# A minibinder for a Hahella integron gene cassette protein

The binder covers a patch of an integron gene cassette protein from Hahella where a helix runs beside a strand, exposing hydrophobic side chains, charges and open backbone. All structures and binding effects here are computed, not measured.

Target: MNKDIWLIYHKSSLSPRSSINMDGSDYMVGVSAVPAREMMEAIELFKEHLREDYMAPMELWKCVKWGSGDYGLESEIGADIEESVTLAQASNTTITTGISSEFLADLEEELVAVKPG

Starting binder, 92 residues: SRLERALARVEPETRAIIREAVADVRDERVLDGAAEIVEIYLAQGEEADPAELVFNVFGLLLHADIAEEAAEEGRVYVYEIDERGKVRGHFQ

The predicted pose of the binder on its target:
């Protein structure tokens, strides 16, 4: 099967039923690795994947093909992207990773609490 | 149509992809949104990226589908196109 892995960078809603919502967050930001033959198919599979986990896209930022060399190298989740791609290839399913809104809020609170001065 | 007039100025390969993507779209508001996205792309001149145009149109179609599905369930999903052609949405 001649599929590529598509990387969709996004902000998406979370619900209490979402399997990846471990902390009661309202949304996450992250990357989904989607096995598909073309971009339009990847976006359709991405939507279905999110819906099955009680999520909905809010913002779609970027969609690139793995191997293109344009993955957003400034992203701190670069290592997670490679692992996500490997898992997506092996399972032929969409793999989503990212950071929850509560984690981002906790990080900001932690930085303020330990701020010098 | 507004969309076809805008697409006439788009590279042939890119234009064909967009035409296929919207071929079954009946909602004039969605077609007007697609036209707006194409017009934003055309206004960018030589810095415009055809892959981004295609992605933005696909994003519009995805948000439109979500809004239609939400309405069938009695929910409200709103979305908009920003000045760069990106589509953003949320449930109310």
């Amino acid at each position: 099967m001649n599929k590529d892995i598509w990387l969709i960078y996004h902000k998406s809603s979370l619900s209490p039923r979402s399997s990846i919502n471990m902390d009661g967050s309202d949304y996450m930001v992250g990357v989904s690795a989607v096995p598909a033959r073309e971009m339009m198919e990847a976006i359709e599979l991405f939507k279905e994947h999110l819906r099955e986990d009680y999520m909905a896209p809010m913002e779609l930022w970027k969609c690139v093909k793995w191997g293109s060399g344009d993955y957003g190298l400034e992203s701190e989740i670069g290592a997670d992207i490679e692992e996500s791609v490997t898992l997506a290839q092996a399972s032929n399913t969409t793999i989503t990773t990212g950071i929850s809104s509560e984690f981002l809020a906790d990080l900001e609170e932690e930085l303020v609490a330990v701020k010098p001065g | 149509s507004r969309l076809e007039r805008a697409l006439a100025r788009v590279e042939p390969e890119t234009r064909a992809i967009i035409r296929e993507a919207v071929a079954d779209v009946r909602d004039e508001r969605v077609l007007d949104g697609a036209a707006e996205i194409v017009e934003i792309y055309l206004a960018q001149g030589e810095e415009a990226d055809p892959a981004e145009l295609v992605f933005n149109v696909f994003g519009l179609l995805l948000h439109a589908d979500i809004a239609e599905e939400a309405a069938e369930e009695g929910r409200v999903y709103v979305y908009e196109i920003d000045e760069r052609g990106k589509v953003r949405g949320h449930f109310q």

The binder's fourth helix lies across the patch, with its two strands alongside. Mutations are always in the binder, and each variant is built on and compared with the working design, the best so far.

## 1. F55S and G59K

Q: Binder F55 rests against target M39, I43 and L60 through C63, while binder G59 grazes target L60. Is F55S with G59K favourable?

A: No, it is predicted to be strongly unfavourable. No reliable binding arrangement emerges. Serine probably leaves a hydrophobic hollow empty, though lysine may also crowd the interface.

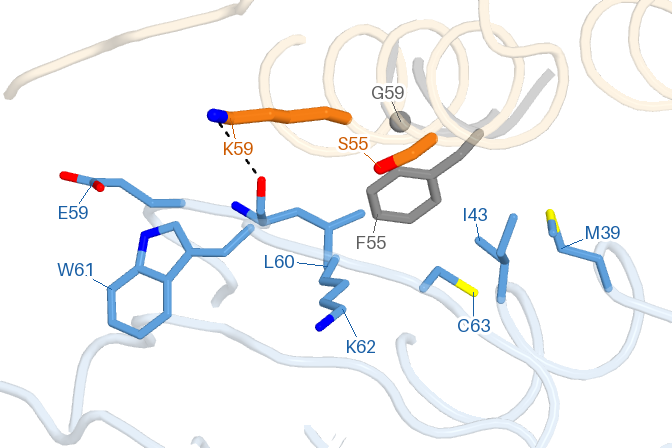
F55S and G59K near target M39, I43 and E59 through C63, with old side chains gray, new ones orange and target residues blue. These views use one predicted model apiece and draw its polar contacts as dashes; some don't hold up in repeat predictions, and the text doesn't count them.

## 2. L62Y and Y77D

Q: Binder L62 touches target I43, K47, P57 and L60, and binder Y77 hydrogen-bonds to target P57's backbone. Should L62Y with Y77D boost binding?

A: No, expect a steep decline. The complex cannot be modelled with confidence. Tyrosine may be too bulky at 62, and aspartate too short to replace the bond from 77.

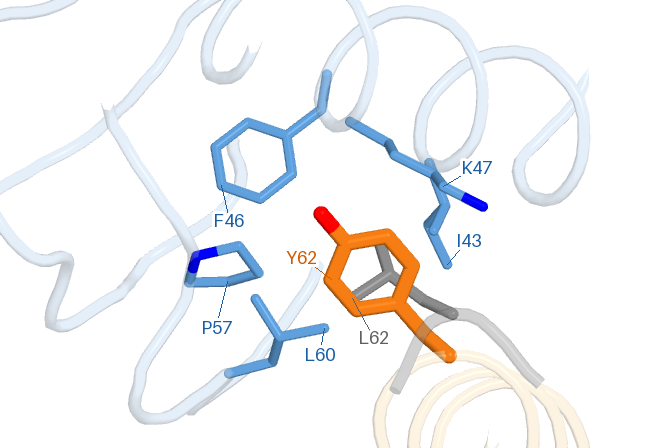
L62Y with target I43, F46, K47, P57 and L60.

## 3. F58E and I66V

Q: Binder F58 covers target M39, M40 and I43, and binder I66 meets target K47 and P57. Do F58E and I66V increase binding, decrease it or leave it unchanged?

A: Predicted binding is about unchanged, so neither is kept. Glutamate loses target M39, valine loses target K47, and binder H63 gains target P57. Glutamate's carbon stem may supply enough packing against target M40 and I43.

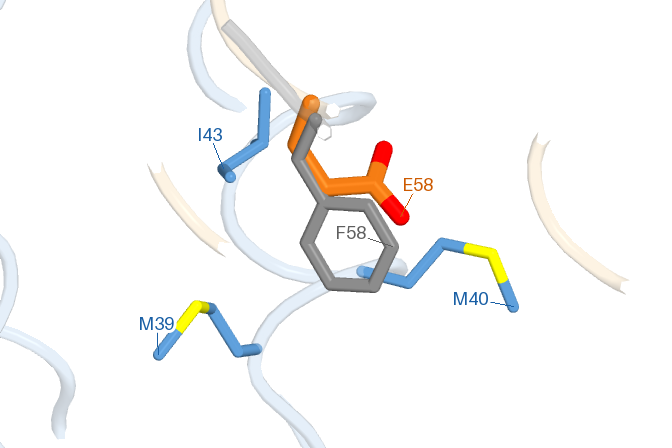
F58E with target M39, M40 and I43.

## 4. D65E and I66V

Q: Binder D65 only brushes target K47, while binder I66 contacts target K47 and P57. Is D65E with I66V favourable?

A: Yes, it is predicted to be favourable, and both enter the working design. Valine keeps both contacts. The longer glutamate lies against target K47 and forms a salt bridge with it, which may outweigh repulsion from nearby target E44.

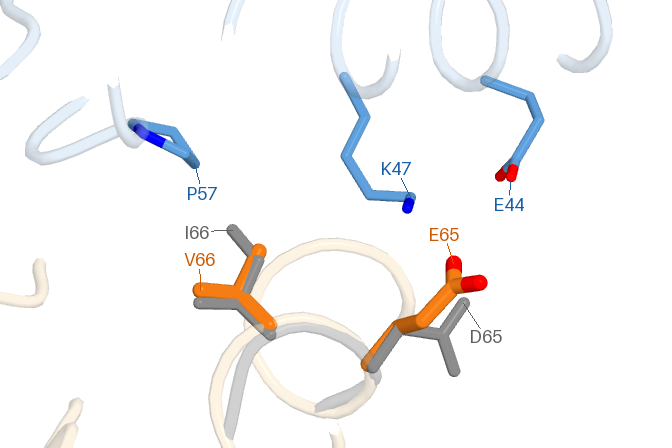
I66V and D65E with target E44, K47 and P57.

## 5. A21L and F55Y

Q: Binder A21 skims target M40, and binder F55 sits among target M39, I43 and L60 through C63. Should A21L with F55Y boost binding?

A: No, expect a large decline. The binder finds no dependable placement. Burying tyrosine's hydroxyl could be costly, and leucine may not fit at 21.

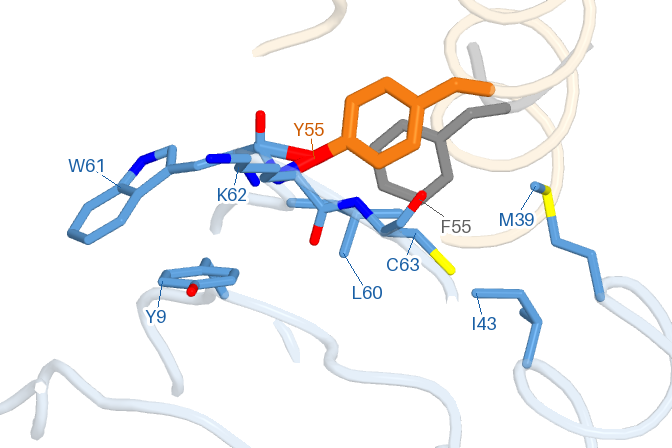
F55Y with target Y9, M39, I43 and L60 through C63.

## 6. L62A, E65T, V87D and R88E

Q: Binder L62 touches target I43, K47, P57 and L60, and binder V87 grazes target M58 through L60. Binder E65 and R88 form salt bridges with target K47 and E59, respectively. How do L62A, E65T, V87D and R88E affect binding?

A: Predicted binding decreases sharply, with no trustworthy arrangement. Plausibly, alanine gives up packing, threonine loses a charge pair, and the two new acids repel target E59.

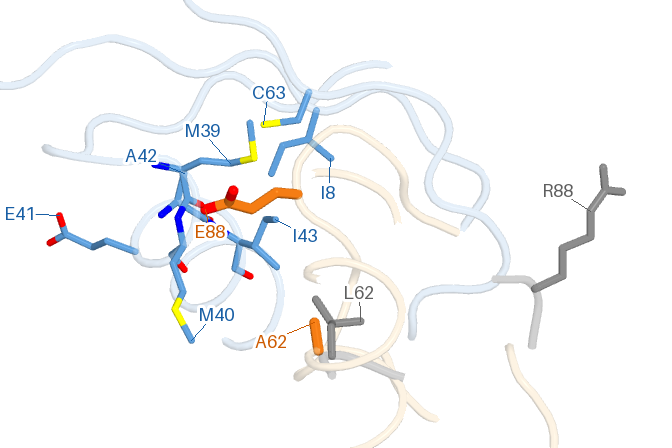
L62A and R88E, with the variant overlaid on the earlier design's position and target I8, M39 through I43 and C63 drawn.

## 7. F58Y and H63F

Q: Binder F58 covers target M39, M40 and I43. Binder H63 touches target L60 and hydrogen-bonds to target M58's backbone. Is F58Y with H63F favourable?

A: Yes, the prediction is favourable, and both are carried forward. Tyrosine preserves the contacts at 58. Phenylalanine gives up the hydrogen bond but spreads over target P57, M58 and L60, suggesting that this stretch suits a hydrophobic ring.

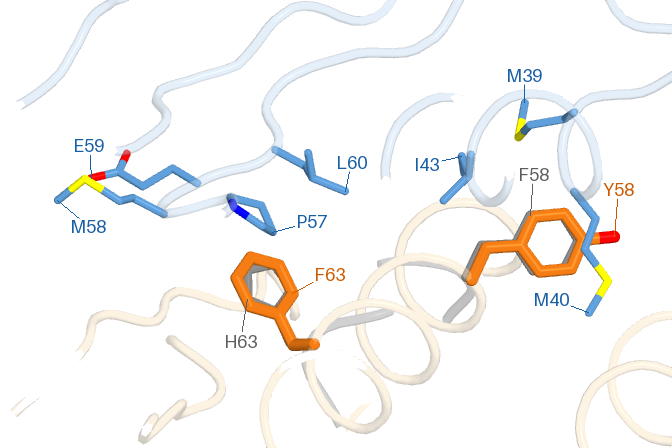
F58Y and H63F with target M39, M40, I43 and P57 through L60.

## 8. A21F and E73K

Q: Binder A21 lightly touches target M40, and binder E73 forms a salt bridge with target R51. Should A21F with E73K boost binding?

A: No, expect a decline. Phenylalanine presses against target M40, but the salt bridge disappears and the binder shifts. Binder Y58 trades target M39 for K47 and L60, while binder L62 loses target I43 and K47. Added bulk or the reversed charge could drive this movement.

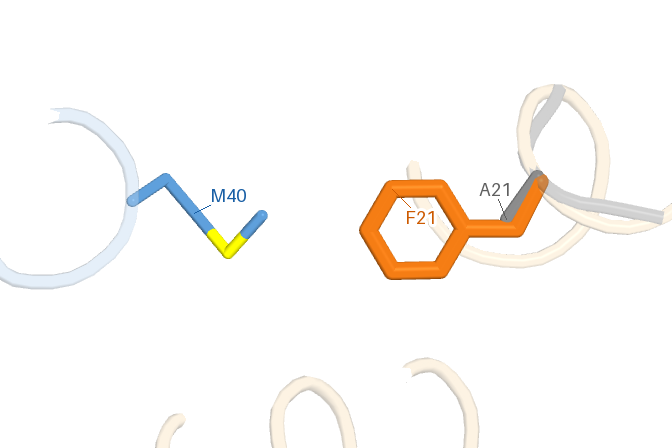
A21F with target M40, the old binder overlaid on the new position.

## 9. A21I and F63Y

Q: Binder A21 grazes target M40, and binder F63 lies on target P57, M58 and L60. What do A21I and F63Y do to binding?

A: Predicted binding decreases greatly. Isoleucine makes no lasting contact, while tyrosine keeps the packing and adds hydrogen bonds to the backbone of target M58, E59 and L60. These contacts do not explain the loss.

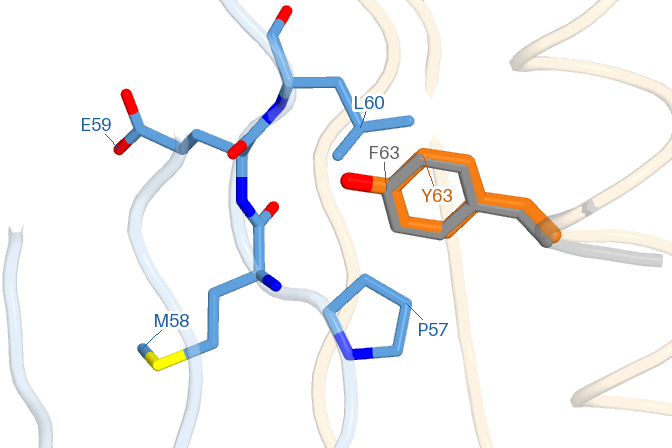
F63Y with target P57 through L60.

## 10. A21L and E73L

Q: Binder A21 brushes target M40, and binder E73 pairs with target R51. Is A21L with E73L favourable?

A: No, it is predicted to be very unfavourable. Binder L21 still hardly reaches target M40, and the salt bridge goes. Binder F55, L62 and V66 lose target W61, I43 and K47, respectively. Both removing the acid and enlarging 21 may loosen the fit.

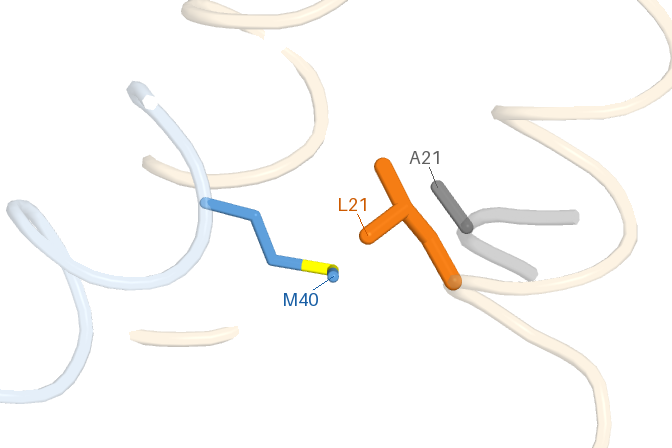
A21L with target M40.

## 11. L62V and K86I

Q: Binder L62 contacts target I43, F46, K47, P57 and L60, while binder K86 skims target L60 and W61. Should L62V with K86I boost binding?

A: No, expect a steep decline. Isoleucine remains peripheral, valine keeps only target K47, and binder V66 loses that lysine. Valine's short, branched shape probably suits this site poorly, and new contacts with target E59 do not compensate.

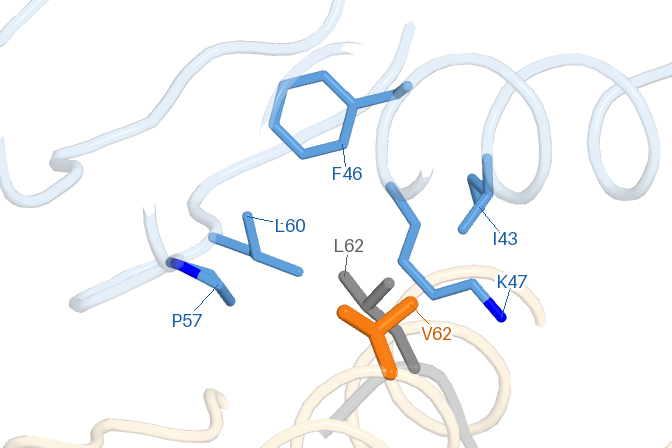
L62V with target I43, F46, K47, P57 and L60.

## 12. E69D and G89Y

Q: Binder E69 forms salt bridges with target K47 and R51, and binder G89 shares a backbone hydrogen bond with target M58. Which way do E69D and G89Y move binding?

A: Predicted binding falls sharply. Aspartate loses both bridges, probably for lack of reach. Tyrosine keeps the backbone bond and leans on target M58, but binder V66 and F91 lose target K47 and A56, respectively.

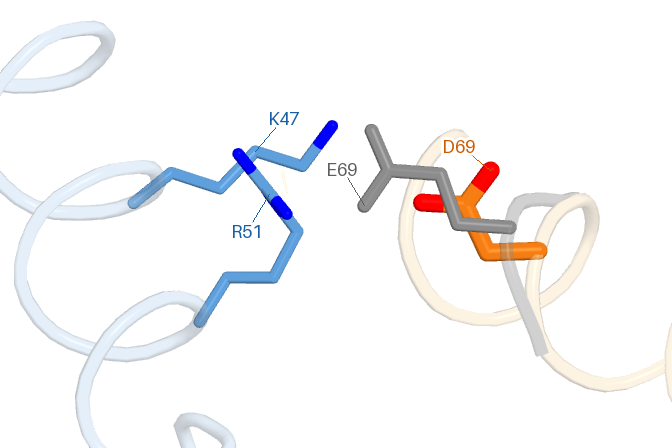
E69D with target K47 and R51.

## 13. E36L, L53V, Y58F and F91P

Q: Binder E36 and L53 have no regular target contact, binder Y58 covers target M39, M40 and I43, and binder F91 touches target A56. Are E36L, L53V, Y58F and F91P favourable together?

A: No, they are predicted to be unfavourable. Positions 36 and 53 stay out of contact, and 58 keeps its partners. Proline leaves target A56 and only grazes target S13 and M58. That lost packing, or proline's strain on a strand, may be responsible.

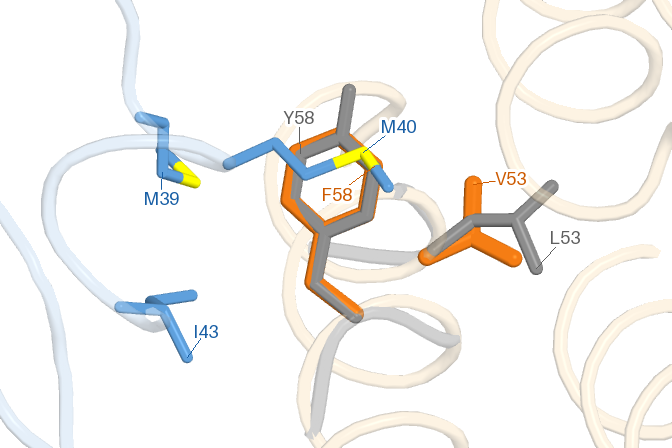
Y58F and L53V with target M39, M40 and I43.

## 14. E65D and R88K

Q: Binder E65 lies against target K47 in a salt bridge, and binder R88 rests on target E59. Should E65D with R88K boost binding?

A: No, expect little change, and the working design stays. Aspartate retains the bridge without the packing, and lysine still meets target E59. Preserving both charges probably makes the swaps tolerable.

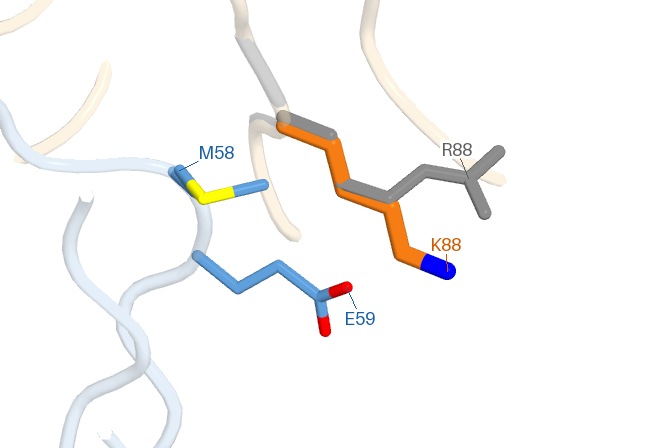
R88K with target M58 and E59.

## 15. F55H and L62I

Q: Binder F55 contacts target M39, I43 and L60 through C63, and binder L62 contacts target I43, F46, K47, P57 and L60. Do F55H and L62I raise binding, lower it or leave it alone?

A: Predicted binding is much lower. Histidine retains only target K62 and C63, while isoleucine meets target I43, E44 and K47. The smaller, polar ring likely fills the hollow poorly, and branching at 62 may add to the cost.

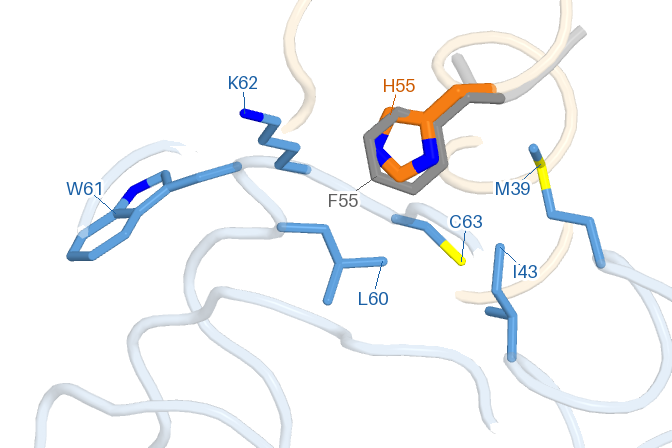
F55H with target M39, I43 and L60 through C63.

## 16. G59A, L62Q, V87T and R88K

Q: Binder G59 grazes target L60, and binder L62 touches target I43, F46, K47, P57 and L60. Binder V87 skims target M58 through L60, and binder R88 rests on target E59. Are G59A, L62Q, V87T and R88K favourable together?

A: Yes, they are predicted to be favourable, and all four join the working design. Glutamine touches just target I43 and E44, binder F63 gains target E59, and the other three mutations preserve their contacts. The contacts alone do not explain the gain. Alanine may steady the helix, and flexible glutamine may suit the charged rim, but neither is tested alone.

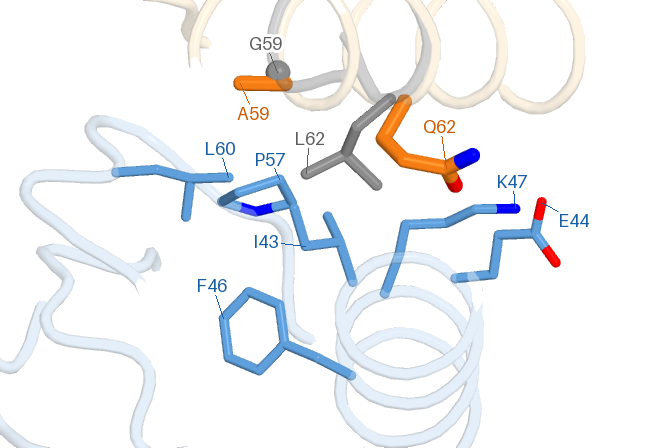
L62Q and G59A with target I43, E44, F46, K47, P57 and L60.

## 17. Y58R, L61M, E65K and E73G

Q: Binder Y58 covers target M39, M40 and I43, and binder E73 pairs with target R51. Binder L61 and E65 now just brush target M40 and K47, respectively. Should Y58R, L61M, E65K and E73G boost binding?

A: No, expect a large decline. The binder shifts, arginine keeps only target M40, and methionine loses contact. Lysine pairs with target E44, but binder positions 69 and 73 both lose target R51. The lost packing and salt bridges probably outweigh that one new pair.

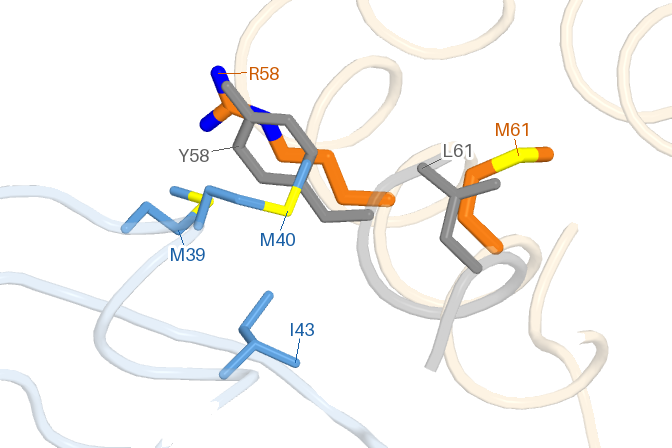
Y58R and L61M with target M39, M40 and I43.

## The resulting design

Variant 16 is the best overall, with a confidently modelled interface and far better predicted binding than the start. It carries F58Y, G59A, L62Q, H63F, D65E, I66V, V87T and R88K.

Final binder: SRLERALARVEPETRAIIREAVADVRDERVLDGAAEIVEIYLAQGEEADPAELVFNVYALLQFAEVAEEAAEEGRVYVYEIDERGKTKGHFQ

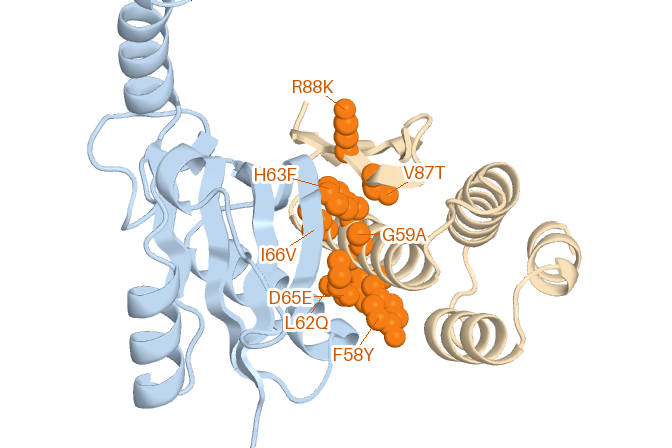
The final complex, with the target pale blue, the binder pale orange and side chains that differ from the start as orange spheres.

## What this target wants

Mutations always come in groups, so individual preferences are inferences. The predictions favor phenylalanine at binder 55, between target M39, I43 and L60 through C63, and another at binder 63 along the target strand. Tyrosine at binder 58 covers target M39, M40 and I43, though glutamate is tolerated there in one pairing. Binder 62 accommodates leucine or glutamine, and valine suffices at 66.

They also favor glutamates at binder 69 and 73, facing target K47 and R51, and either acid at 65. On the binder's strands, Y77 and G89 bond to target backbone, arginine or lysine at 88 meets target E59, and F91 covers target A56.

The predictions discourage polar replacements at binder 55, bulk at 21, and alanine, tyrosine, valine or isoleucine at 62. They also weigh against shortening 69, removing the acid at 73, or placing acids beside target E59.